Side-chain changes in a minibinder against a MoaD/ThiS family protein

Target, a MoaD/ThiS family protein from Pseudomonadota: MSHIVIRIPTPLRGHTAGADEVPVEARSVGEALARLGELHPGILERVLDGDGQPRQFVNIFLGSGNVRALDGMNTPVRDGDVLAIIPAVAGGGHESGGCKTESPSGTDYRA

Starting design, a 64-residue minibinder: PPRFFNMEEFVYLNPKEMDKMWILGEIAQDSGSPLARRAAAREFYRMRREMRRRMAEEKAELAQ

Structure prediction before any mutation:
Amino acid sequence: MSHIVIRIPTPLRGHTAGADEVPVEARSVGEALARLGELHPGILERVLDGDGQPRQFVNIFLGSGNVRALDGMNTPVRDGDVLAIIPAVAGGGHESGGCKTESPSGTDYRA
Amino acid sequence: PPRFFNMEEFVYLNPKEMDKMWILGEIAQDSGSPLARRAAAREFYRMRREMRRRMAEEKAELAQ
């Protein structure tokens, strides 16, 4: 278990009673987000899709690393890490499709 | 100091721009109006291009 902080974007703070950071204990990014949803019901549907992956226009960063470039929701966390929920400003959602097929979720990542 | 996380890619984003981009992304995905979805997506990507341009300018200055 690691003690981390999840930074909440301003538009979602209605779900967290105005809090801009939510401390949680977790072992992974996915567990941290599950803890967040337990503490603040309703917030995860604005962050995650039906498969438990970040929505098309959402990125999740662990420190300076986009979890999509790490192990996704299984990315381990350590004490003092900061998990940031932000718009997909770097390589996220696609300009033309409007479809979520661009981000390959864990189809076959063992390579 | 603002409550930005200090990541290289996010030193070029301010809180108001992040808030706007968040809302645009939700409209682009969730609006019942196809025109609103397209307009929001286009504005989202325009703002993303602007942020990427700021980052490239700063990296070019640092590389000298």

The site comprised a largely nonpolar target surface, including Pro9, Pro11, Phe57, Phe61 and Ile85 through Val89, together with Arg46 and Arg55. The binder's second helix supplied most contacts, notably through Trp22. All structures and binding outcomes here were predicted, with no affinity measurements behind them. Each candidate was compared with the template, the best design up to that point, from which it was made.

Tyr45Gln, in the binder's third helix, reduced predicted binding. The tyrosine had rested against target Phe57 and hydrogen-bonded to the backbone of target Gly93. Glutamine can form hydrogen bonds but has no ring, so lost packing was a plausible cause, although the candidate could not be placed reliably.

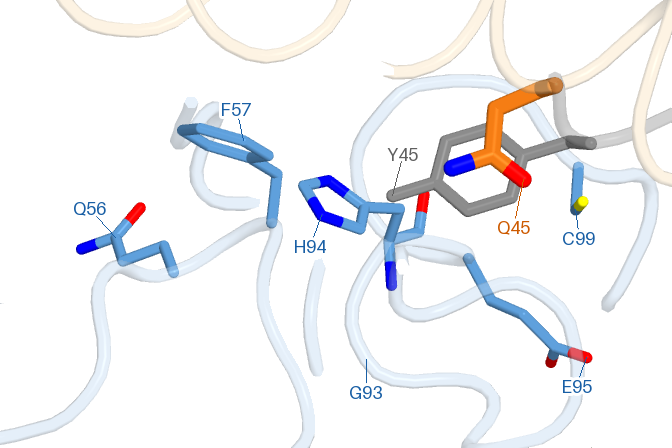
Binder Tyr45Gln, with the old side chain in gray, the new one in orange, and target residues including Phe57 and Gly93 in blue. Throughout, dashed lines are the polar contacts of just the one model drawn; the text counts only contacts that most of the models share.

Asp30Thr, in the second helix, gave a far poorer predicted binder. Aspartate had formed a salt bridge with target Arg55, which neutral threonine cannot replace. Threonine's β-branching may also have disfavored the helix. No dependable binding mode emerged.

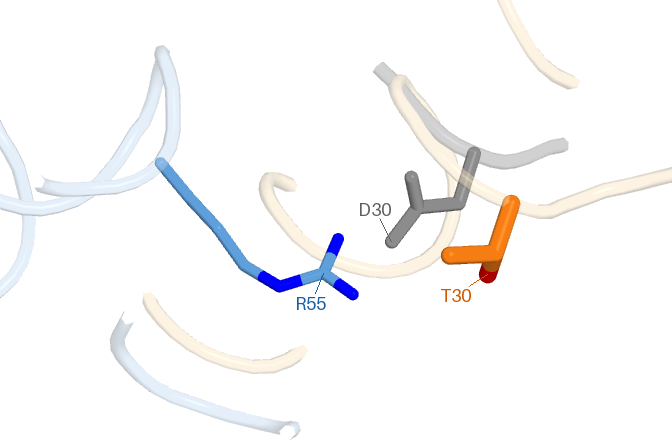
Binder Asp30Thr with target Arg55.

Gln29Arg, one position earlier, was predicted to destabilize the complex greatly. Glutamine had lain against target Arg55, Gln56 and Phe57. The new arrangement was uncertain, but a longer, positive side chain might have been crowded there or repelled by Arg55.

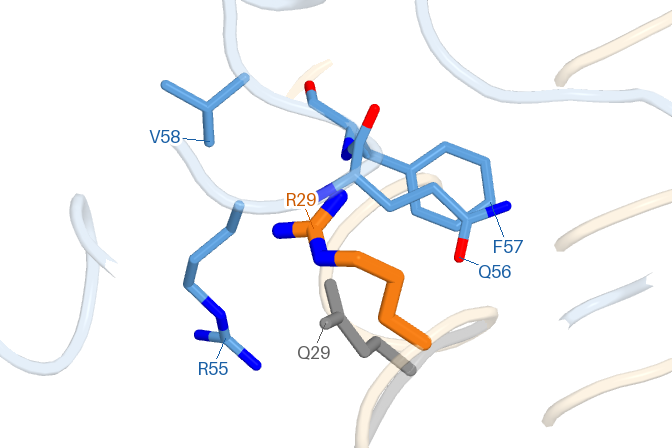
Binder Gln29Arg laid onto the template's pose, with target Arg55, Gln56, Phe57 and Val58.

Phe10Ala, in the first helix, came out behind in the prediction. Neither side chain touched the target consistently, yet the binder shifted. Direct contacts did not explain the loss.

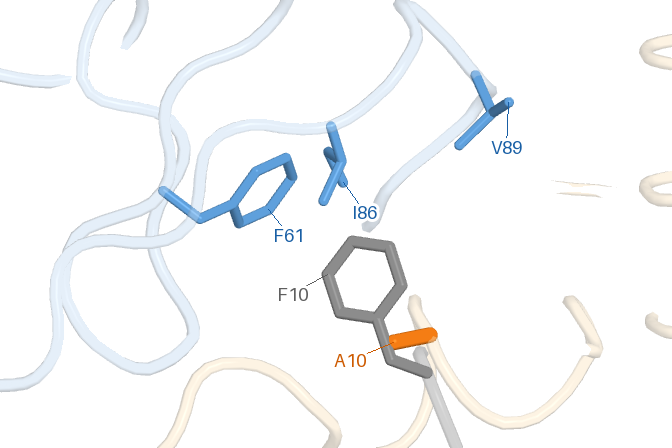
Binder Phe10Ala with target Phe61, Ile86 and Val89.

With Ile23Thr, in the second helix, predicted binding was reduced. Isoleucine had met the nonpolar ring of target Pro11, which the smaller, more polar threonine would probably cover less well. The candidate's placement remained in doubt.

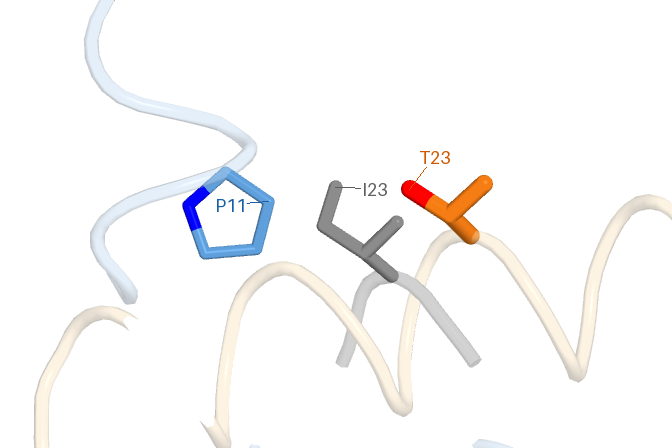
Binder Ile23Thr with target Pro11.

Met18Glu, in the same helix, made a poorer predicted binder. Methionine had packed against target Ile86 and Pro87. No trustworthy geometry was obtained for glutamate, but stripping water from a carboxylate beside these nonpolar residues would likely be costly.

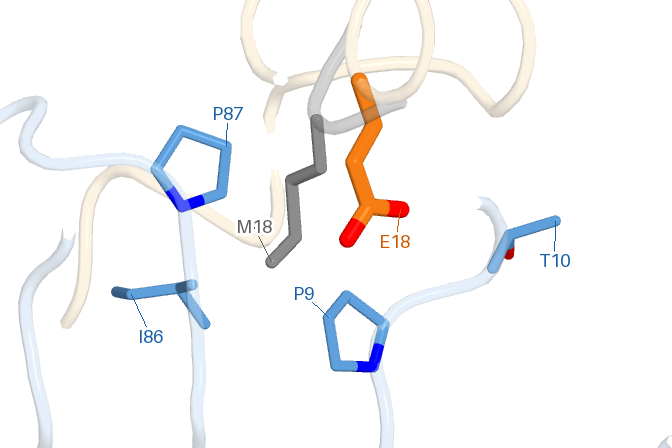
Binder Met18Glu with target Pro9, Thr10, Ile86 and Pro87.

Phe10Pro left predicted binding essentially unchanged and was not adopted. Proline, like phenylalanine, made no persistent target contact. Its tolerance suggested that the earlier alanine result did not reflect a simple need for an aromatic ring.

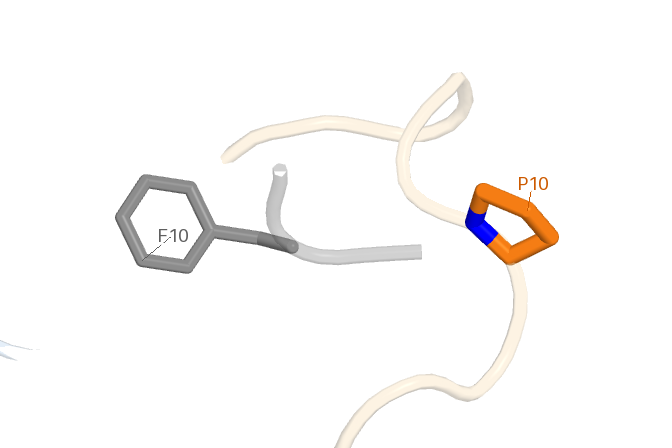
Binder Phe10Pro, with the old binder laid onto the new pose and no target residue near enough to draw.

Tyr45His was predicted to destabilize the complex. Histidine kept an aromatic ring, but this smaller, more polar one may not have reproduced tyrosine's contacts with target Phe57 and Gly93. Its own contacts could not be assigned with confidence.

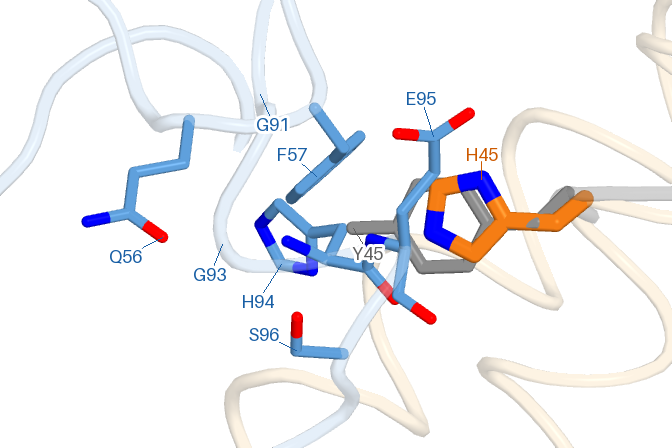
Binder Tyr45His with target residues including Gln56, Phe57 and Gly93.

The Gln29Tyr candidate fell behind the template in the prediction. Its orientation was poorly defined. Both replacements at this position were larger than glutamine, suggesting limited room beside target Arg55, Gln56 and Phe57, with arginine's charge perhaps an added penalty.

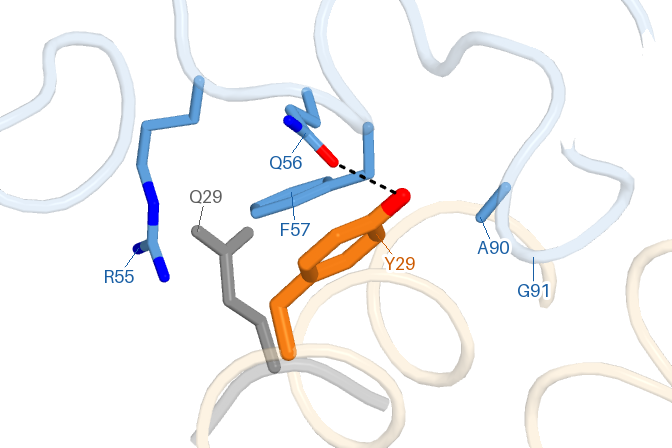
Binder Gln29Tyr with target residues including Arg55, Gln56 and Phe57.

Asp19Tyr, in the second helix, reduced predicted binding. The short aspartate had fitted against target Thr10 and Pro11. A bulky ring may have been hard to accommodate there, though the modelled complex was too uncertain to show this.

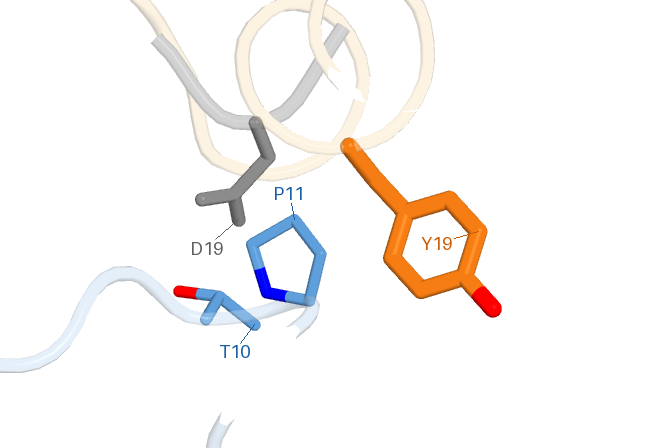
Binder Asp19Tyr with target Thr10 and Pro11.

Met21Arg, also in the second helix, yielded a poorer predicted binder. Methionine had covered target Pro87 and Val89, whose side chains offer nothing to offset a charge. That mismatch was a likely cause, but no reliable bound arrangement was found.

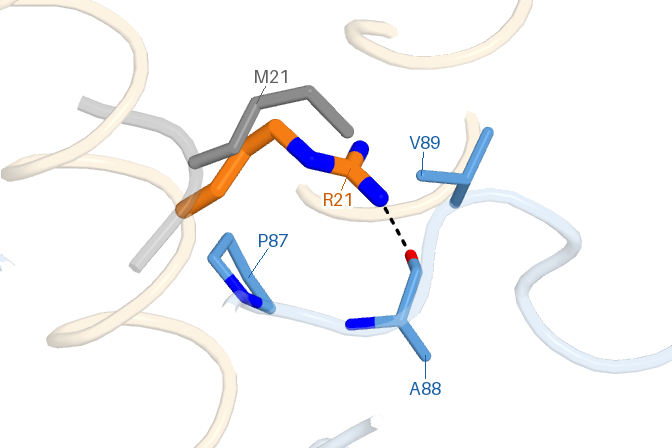
Binder Met21Arg with target Pro87, Ala88 and Val89.

Phe4Ser, in the binder's N-terminal loop, came out about level in the prediction and was not kept. Phenylalanine had lacked a steady partner, while serine grazed target Gly63, Ser64 and Val82. The binder moved, bringing its Trp22 and Glu26 against target Phe57 and its Gln29 into a hydrogen bond with target Arg55. Meanwhile binder Ala28 left target Phe57, and binder Phe44 left target Pro87 and Ala88. Gains and losses may have cancelled.

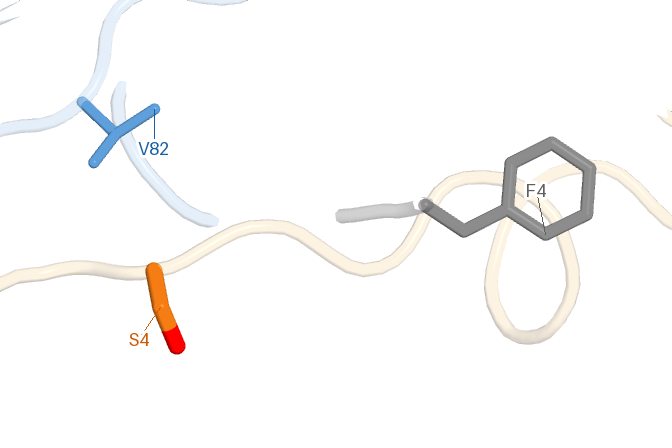
Binder Phe4Ser with target Val82, the old binder laid onto the new pose.

Predicted binding was reduced by Tyr45Lys. Lysine gave up the contacts with target Phe57 and Gly93 and only brushed target Glu95. The binder shifted, with the same gains at Trp22, Glu26 and Gln29 as in the previous candidate, while its Ala28 lost target Phe57 and its Phe44 lost target Pro87. The missing tyrosine contacts presumably tipped the balance.

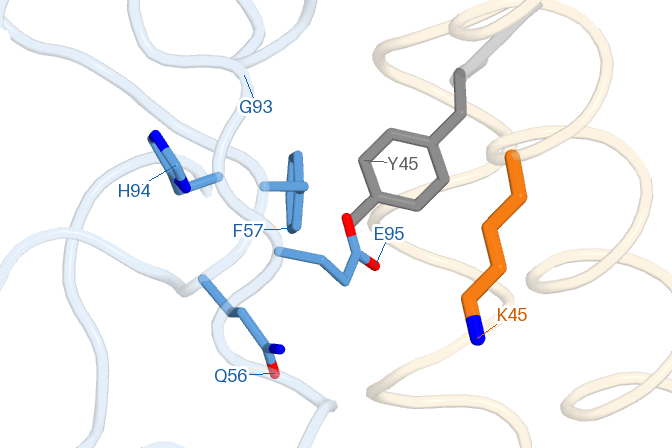
Binder Tyr45Lys with target residues including Phe57, Gly93 and Glu95.

Phe44Tyr, in the third helix, was predicted to destabilize the complex. The ring stayed on target Phe57, but packing against target Pro87 and Ala88 gave way to a hydrogen bond with the Ala88 backbone. The binder was displaced, and its Gln29 gained a hydrogen bond to target Arg55. These polar gains apparently did not repay the lost packing.

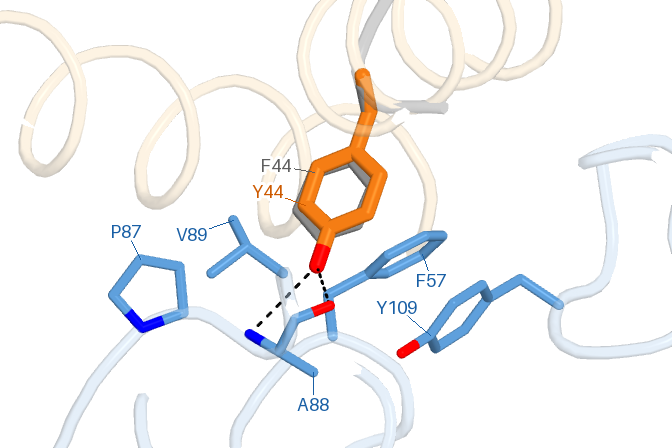
Binder Phe44Tyr with target residues including Phe57, Pro87 and Ala88, the old binder laid onto the new pose.

Glu26Lys, in the second helix, came out far behind in the prediction. Glutamate had formed a salt bridge with target Arg46, so reversing the charge probably turned attraction into repulsion. The candidate had no well-defined position on the target.

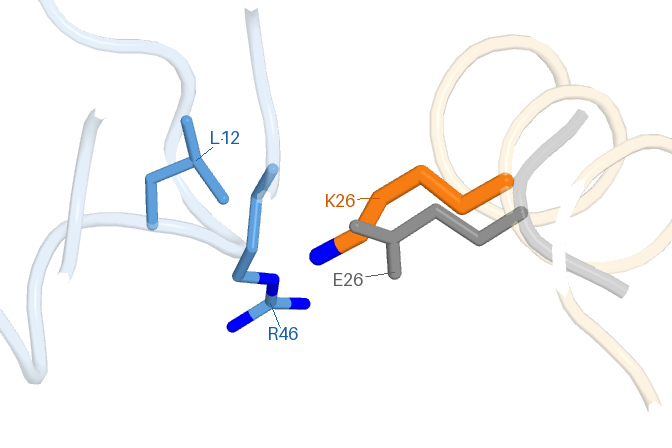
Binder Glu26Lys laid onto the template's pose, with target Leu12 and Arg46.

Glu8Ala, in the first helix, greatly improved predicted binding, and this candidate replaced the starting design as the template. Glutamate had made no lasting target contact, whereas alanine packed against target Arg7. Binder Met18 also reached target Val89, binder Met55 reached target Ala90, and binder Gln29 hydrogen-bonded to target Arg55. A small, helix-favoring residue may have let the whole binder settle more closely.

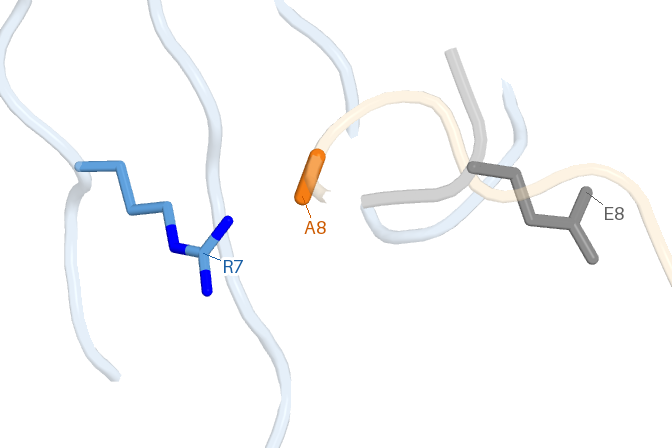
Binder Glu8Ala with target Arg7, the old binder laid onto the new pose.

Tyr45Lys, repeated on the Ala8 template, gave a much poorer predicted binder. Tyrosine had still rested on target Phe57, but lysine found no regular partner. As the binder moved, its Trp22 and Glu26 met Phe57, while its Met18, Ala28 and Phe44 lost target Val89, Phe57 and Pro87, respectively. On both templates, tyrosine seemed to help hold the binder in position.

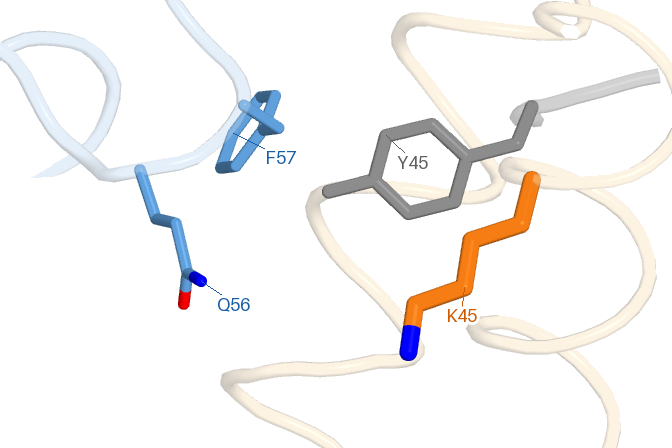
Binder Tyr45Lys with target Gln56 and Phe57.

Tyr12Lys, in the first helix, came out ahead in the prediction and was carried forward with Ala8. Tyrosine had not engaged the target steadily, and lysine lay near the similarly charged target Arg7, which did not explain the gain. The benefit may have arisen elsewhere: binder Met7 formed a backbone-to-backbone hydrogen bond with target Gly63, and binder Arg52 bonded to the backbone of target Val89, although binder Met55 left target Ala90.

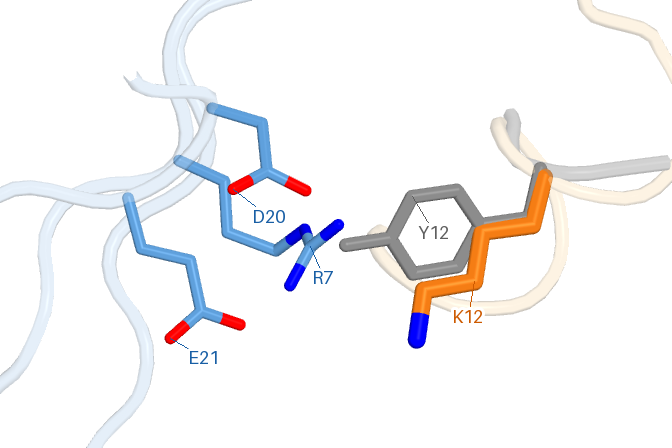
Binder Tyr12Lys with target Arg7, Asp20 and Glu21.

Phe5Val, in the N-terminal loop, sharply reduced predicted binding. Both side chains only skimmed target Ser64, but the newly acquired hydrogen bonds of binder Met7 and Arg52 disappeared. Phenylalanine may have supported the binder conformation that allowed them.

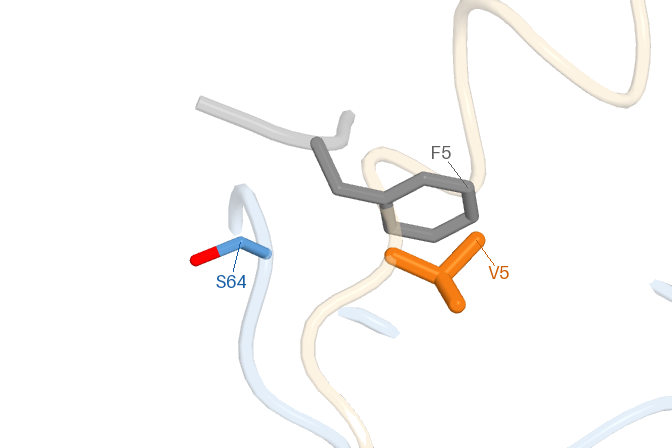
Binder Phe5Val with target Ser64.

The best design overall combined Glu8Ala and Tyr12Lys. It was a far better predicted binder than the starting design, and its interface was modelled with confidence.

Final sequence: PPRFFNMAEFVKLNPKEMDKMWILGEIAQDSGSPLARRAAAREFYRMRREMRRRMAEEKAELAQ

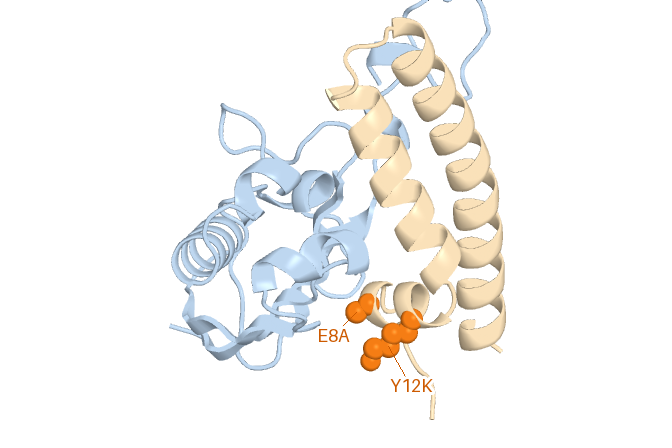
The final complex, with the target in pale blue, the binder in pale orange, and the side chains from Glu8Ala and Tyr12Lys as orange spheres.

The predictions favored a nonpolar core with acidic partners for target Arg46 and Arg55. Binder Trp22, never varied, lay against target Pro9, Pro11, Leu12, Val58 and Ile85 through Pro87, and the likewise untested binder Met7 covered target Phe61, Ile86 and Val89. Around them, the preferred binder residues were hydrophobic Met18 and Met21 on target Pro87 and Val89, Ile23 on target Pro11, and aromatic Phe44 and Tyr45 on target Phe57. Binder Glu26 and Asp30 supplied the salt bridges, while its Asp19 and Gln29 offered modestly sized hydrogen-bonding partners to target Thr10 and Arg55. Outside this core, the predictions favored small Ala8, Lys12 and retention of Phe5 in the binder, perhaps for their influence on contacts elsewhere. They disfavored losing either salt bridge, placing charge at binder positions 18 or 21, adding bulk at 19 or 29, adding a hydroxyl at 23 or 44, and exchanging Tyr45 for glutamine, histidine or lysine.